# A nanobody against an ArsR-family regulator

The target is a putative transcriptional regulator of the ArsR family: MVVDQLRRSLSDDETDRLFQALADATRRDIVARVTAGEYSVSGLAALYTMSFAAVQKHVAVLERASLVTKEKRGREQIVRGNHEGLQKARHLLDQLELIWRQRASRIADILAEDDERDLP

The starting nanobody is: EVQLVESGGGLVQPGGSLRLSCAASGRTSNVFAGGWYRQAPGKGRELVAGIFILRDRTGYADSVKGRFTISRDNAKNTLYLQMNSLRPEDTAVYYCAFEKLVPSGGGTEVYDYWGQGTLVTVSS

The two are predicted to dock like this:
């Protein structure tokens, strides 16, 4: 079924980048953490038991999607949530989840979880 | 184009277990949700379990809640359905479906992609 229920606040390219960024569970967790505070790239690497390079790839995808910003502070790279980008992402996810819930009406207990307080 | 191939069906005795897999290939970017449906002989297709991938939110039909578990492998575009405590009424052809967001001239649209199905028979 084809449904045009999404607002036209994002270009097709912006939307694609958001989906790429948020399809990975690790990147969703990174976004949630940096929304609540700041993390260095090295701090994230230690937290996820990942190489520095692997974390840099995740952060680059998130930065390209405008979900985070990266700032050099001394010798560290600091990752912070991008408020404007996160608001747009939240709006898109809320719209998509509403569509999904309407289609999945027989799975009504899914709708009991509150995801508006957590970005992916 | 997204292509879906289900596997893991077969004949099993009541009380048994099966694990269904749905491998997605092709242009799988922007897939945001998936689900398992089933169609018993002479009946309509019903939703069994769904997942909203971007928030890892899952849900189940009342008839399978507590017995079936939907999950996915983030590293592979593969959706799973673990079916435990199978009953004869679970006999059906099981289909996976993915929902994808695609660009269009007037905005962004949701498209559904379906597999060809895998047969599950629960019988002694």

The site is mostly helical. Target F19, L22, L93, L96 and W100 form a hydrophobic surface, bordered by acidic D16, D94 and E97 and basic R28 and R103. Numbering is sequential along each chain, without an antibody scheme, and all mutations are in the binder.

The structures are models, and every verdict on binding is a prediction drawn from them rather than a measurement. Each design is compared with the reference, the best so far, initially the starting nanobody.

## 1. N30A, I53V, L54I

In CDR1, N30 hydrogen-bonds to target D16 and touches F19. In CDR2, the I53 backbone bonds to target R28, while L54 lies against target F19, L22 and L93. Predicted affinity is lower. I54 keeps those neighbours, but the D16 and R28 bonds disappear, as does one from framework R72 to the target A23 backbone. These polar losses probably contribute.

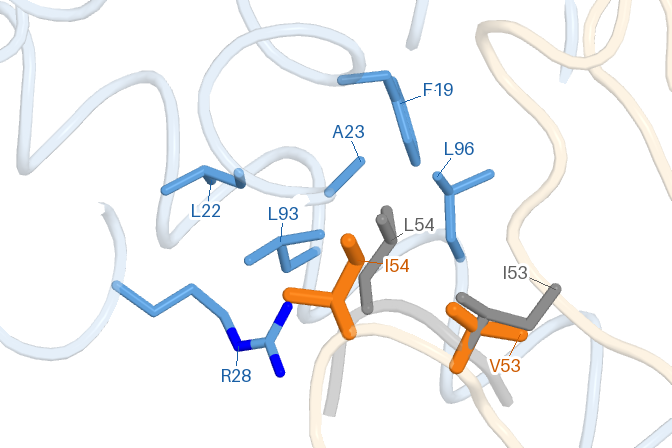
L54I and I53V near target F19, L22, R28 and L93, with old side chains gray, new ones orange and target residues blue. In every panel, a dashed line is a polar contact in that particular model; some don't hold up in repeat predictions, and the text doesn't count them.

## 2. L54G, L101F, G107R

L54 covers the hydrophobic surface, CDR3's L101 meets target L6, F19 and L96, and G107 grazes target D4. Predicted binding is greatly reduced, and the model cannot place the binder reliably. Glycine would strip away hydrophobic contact, and phenylalanine may crowd its neighbours.

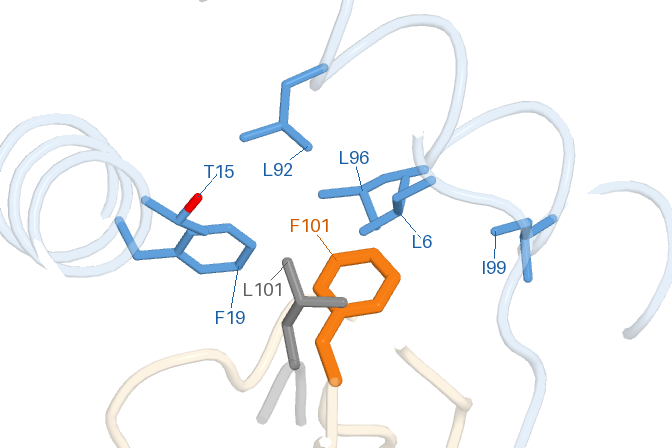
L101F overlaid on the reference pose, near target L6, F19 and L96.

## 3. F32T, L54Y, G106S

F32 rests against target F19 and L96, L54 also meets F19, and G106 brushes target D4. This design is far less likely to bind, by the model. Y54 keeps the leucine's partners and adds target A23, and S106 stays peripheral, but T32 hardly reaches F19. Losing the aromatic ring is a plausible cause.

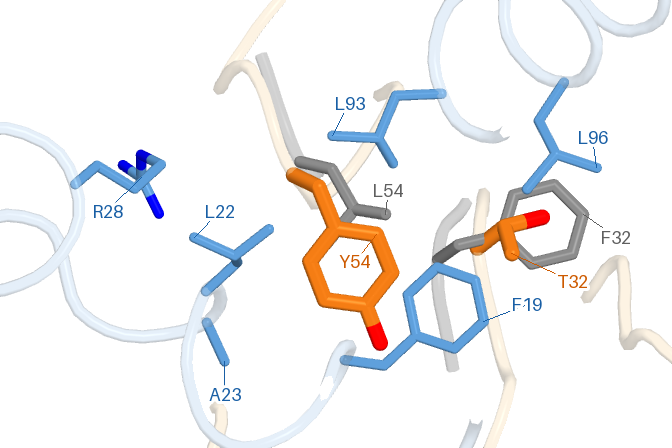
L54Y and F32T around target F19, L22, A23 and L96.

## 4. R55H, R57I, G59R

R55 lies along target L93 and forms salt bridges with D94 and E97. R57 pairs with target E97 and touches W100, while G59 makes little contact. The mutations are predicted to impair binding severely, leaving no dependable pose. Removing both arginines probably leaves the acidic patch without a partner.

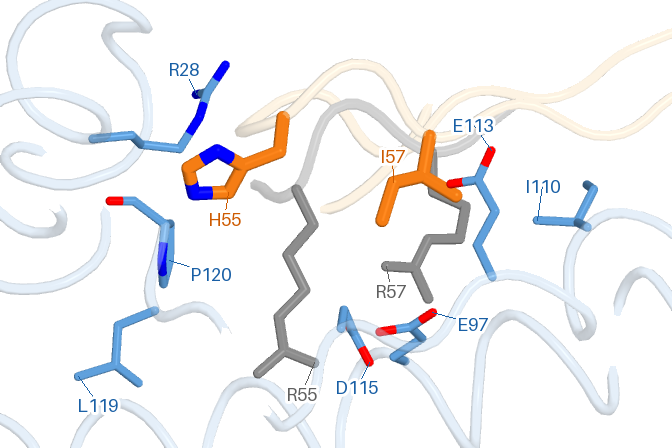
R55H and R57I overlaid on the reference pose, with target R28 and E97.

## 5. N30V, F52M, T108I

N30 bonds to target D16, F52 sits against target L96, E97 and W100, and T108 skims the target's N-terminal segment. Predicted affinity is much lower, and the placement is uncertain. Valine cannot make the side-chain hydrogen bond, and methionine may replace a flat ring poorly.

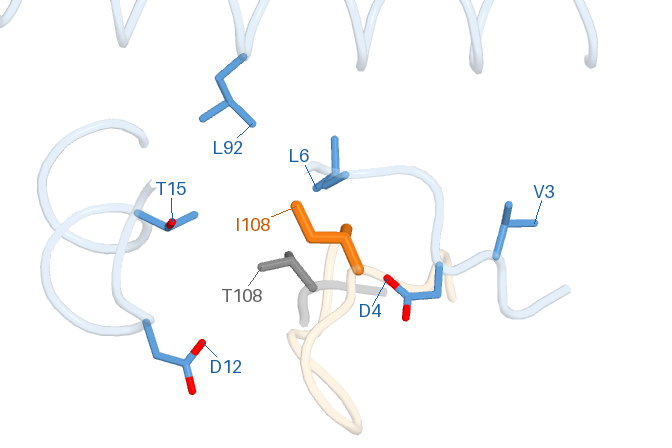
T108I overlaid on the reference pose, near target V3, D4 and D12.

## 6. N30S, I53V, R57S

N30, the I53 backbone and R57 make polar links to target D16, R28 and E97, respectively. Predicted binding is reduced. V53 keeps its backbone bond, but S30 misses D16 in this model, and binder F32 loses target F19. S57 offers E97 a hydrogen bond, probably a weaker substitute for the salt bridge and W100 contact.

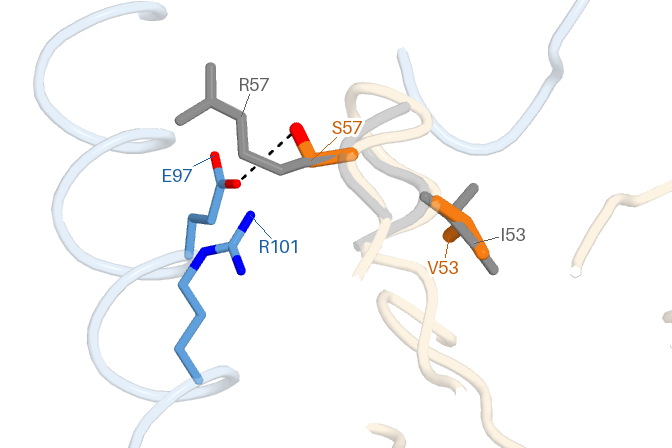
R57S and I53V, with the old binder overlaid on the new pose, beside target E97 and R101.

## 7. R57I, L101V, D112N

R57 pairs with target E97 but sits near the like-charged target R101. Binder L101 touches target L6, F19 and L96, and D112 pairs with target R103. Predicted binding is essentially unchanged, so the reference stays. I57 still contacts E97 and W100, V101 keeps F19 and L96, and N112 lets go. A new salt bridge from binder K76 to target D24, and relief of the repulsion, may offset the losses.

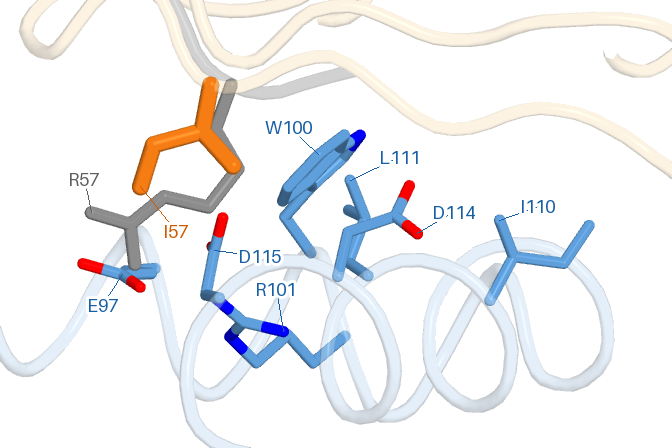
R57I beside target E97, W100 and R101.

## 8. A33E, R55Y, P103G

A33 touches target W100, R55 bridges target D94 and E97, and binder P103 contacts target D12. The model finds binding far less likely and gives no reliable pose. Tyrosine forfeits the salt bridges, while glutamate would put a charge against tryptophan, and either could be costly.

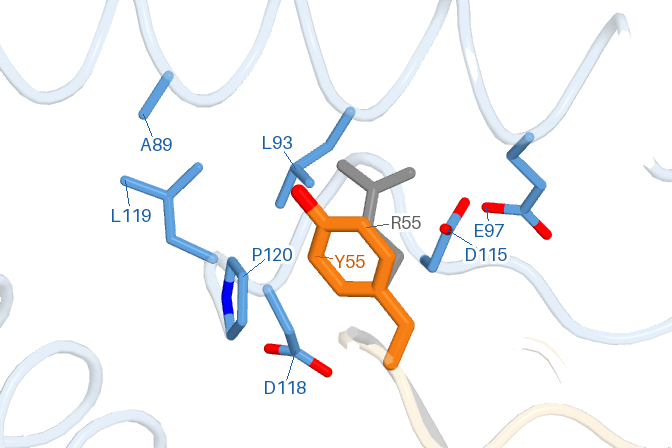
R55Y overlaid on the reference pose, near target L93 and E97.

## 9. I51T, R55F, D56G

I51 only brushes target W100, whereas R55 pairs with the acidic patch and D56 with target R28. Predicted affinity is much lower, with no trustworthy pose. R55 has now been replaced in three sharply weaker predictions, suggesting that its charge matters, though it never changes alone.

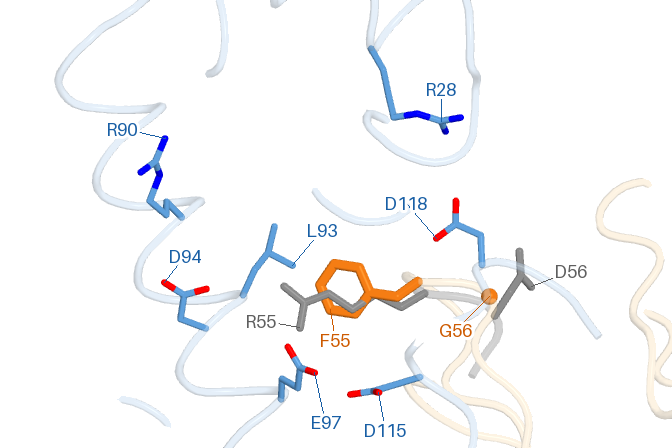
R55F and D56G near target R28, D94 and E97.

## 10. I51P, I53L, Y111L

I51 lies at the edge of target W100, the I53 backbone bonds to target R28, and Y111 has no persistent partner. Predicted binding is sharply reduced, and the pose is unresolved. The old contacts explain little, but proline may distort the strand entering CDR2.

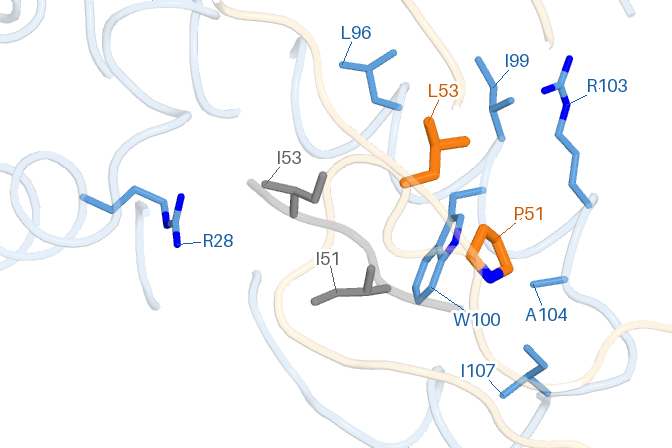
I53L and I51P overlaid on the reference pose, with target R28 and W100.

## 11. F52A, E99D, Y111V

F52 meets target L96, E97 and W100, binder E99 pairs with target R103, and Y111 makes no lasting contact. These mutations are predicted to impair binding greatly, and no convincing complex emerges. Alanine probably leaves a gap where the ring was, and aspartate may fall short of R103.

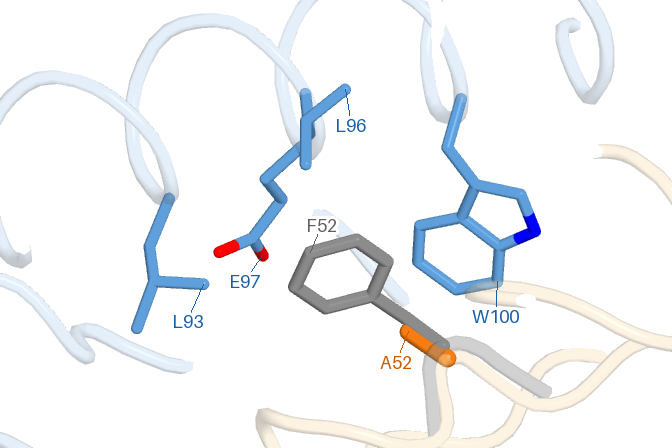
F52A overlaid on the reference pose, facing target L96, E97 and W100.

## 12. N30S, G59K, D112Y

N30 bonds to target D16, G59 scarcely reaches the target, and D112 pairs with target R103. Predicted affinity is higher, and this design becomes the reference.

The pose shifts. Here S30 keeps the D16 bond, K59 lies against target W100 and bonds to its backbone, and Y112 rests on target R103 and I107. Binder S29, Y37 and I53 gain contacts with target D16, I107 and A23, respectively. Broader packing probably outweighs the lost salt bridge, though no single mutation can be credited.

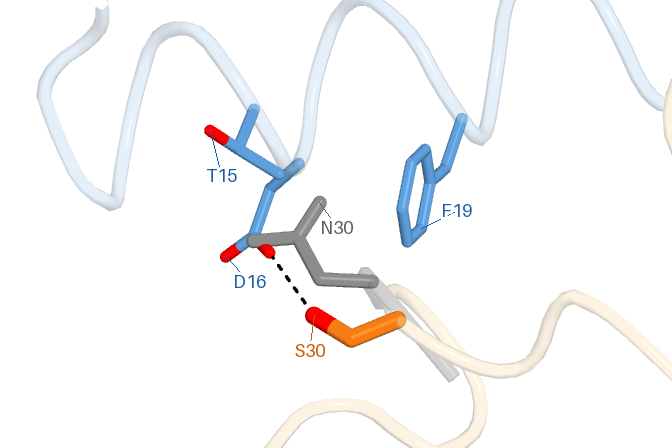
N30S beside target T15, D16 and F19.

## 13. L54V, R57S, Y111P

L54 meets target F19, L22 and L93, R57 pairs with target E97, and Y111 remains unengaged. Predicted binding is reduced despite some added CDR3 contacts. V54 keeps its neighbours and takes over the backbone bond to target R28 from I53, while P111 grazes target R103. S57 again only hydrogen-bonds to E97. Smaller side chains at 54 and 57 may fit less snugly.

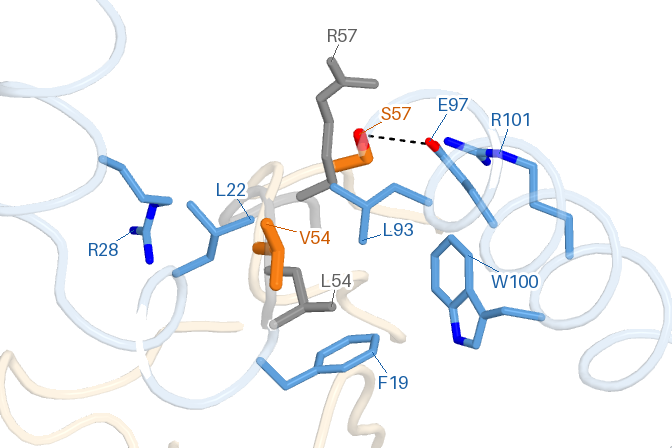
L54V and R57S near target F19, L22, L93 and E97.

## 14. S29T, F52Y, R57D

S29 touches target D16, F52 lies against target L96, E97 and W100, and R57 pairs with E97. By the model, binding is much less likely, with no secure placement. Aspartate would repel E97, and the tyrosine hydroxyl may be hard to accommodate.

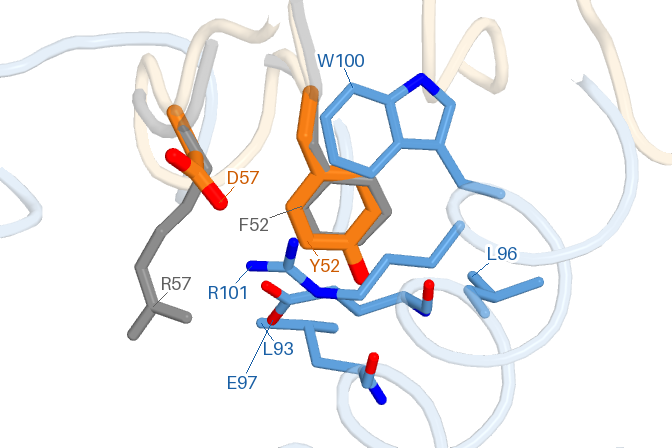
F52Y and R57D overlaid on the reference pose, near target L96, E97 and W100.

## 15. I53A, E109P, Y111W

I53 contacts target A23 and R28, E109 brushes the target's N-terminus, and Y111 has no regular partner. Predicted affinity is far lower, and the pose is doubtful. The contacts offer no clear explanation, although alanine could lose A23 and proline could bend CDR3.

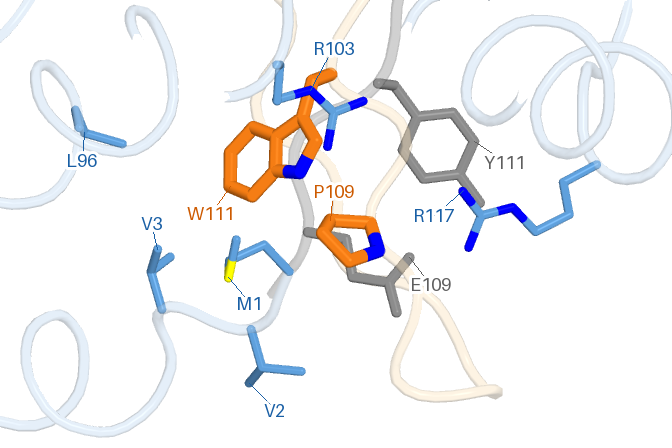
Y111W and E109P overlaid on the reference pose, near target M1, V2 and R103.

## 16. L54M, K59Y, Y111G

L54 sits against target F19, L22 and L93, K59 touches target W100 and bonds to its backbone, and Y111 stays clear. Predicted binding is improved, making this the reference.

M54 keeps the same partners, Y59 contacts W100 without the hydrogen bond, and G111 touches nothing consistently. Binder D56 loses target R28, and W114 loses target I107. The contacts alone do not explain the gain, but flexible methionine and an aromatic neighbour for W100 may fit better.

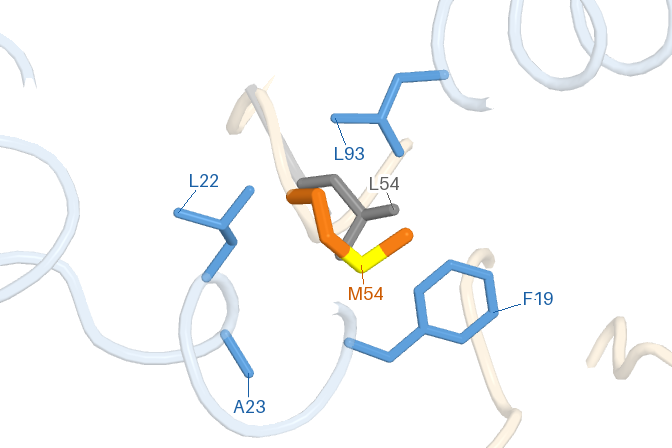
L54M among target F19, L22, A23 and L93.

## What this target wants

Design 16 is the best overall, carrying N30S, L54M, G59Y, Y111G and D112Y: EVQLVESGGGLVQPGGSLRLSCAASGRTSSVFAGGWYRQAPGKGRELVAGIFIMRDRTYYADSVKGRFTISRDNAKNTLYLQMNSLRPEDTAVYYCAFEKLVPSGGGTEVGYYWGQGTLVTVSS

Its predicted affinity is far higher than the starting nanobody's, and its interface is modelled with confidence.

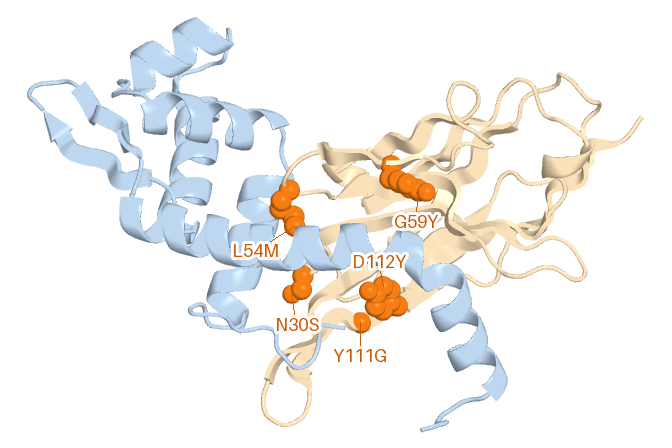
The final complex, with the target pale blue, the binder pale orange and side chains that differ from the start as orange spheres.

Since mutations always come in groups, individual preferences are inferences. The predictions favor hydrophobic cover for target F19, L22, L93 and L96: phenylalanine at binder 32 and 52, methionine or leucine at 54, and leucine or perhaps valine at 101. Target W100 suits a small A33 and a long or aromatic side chain at 59, tyrosine in the best design.

At the edges, they favor binder R55 facing target D94 and E97, arginine or possibly isoleucine at 57, a small hydrogen-bonding residue at 30 for target D16, and Y112 against target R103. Binder 111 needs no direct contact.

The changes to avoid are those that accompany lower predicted affinity: replacing binder F32, F52, I53 or R55, putting glycine, tyrosine or a β-branched residue at 54, and putting serine or aspartate at 57.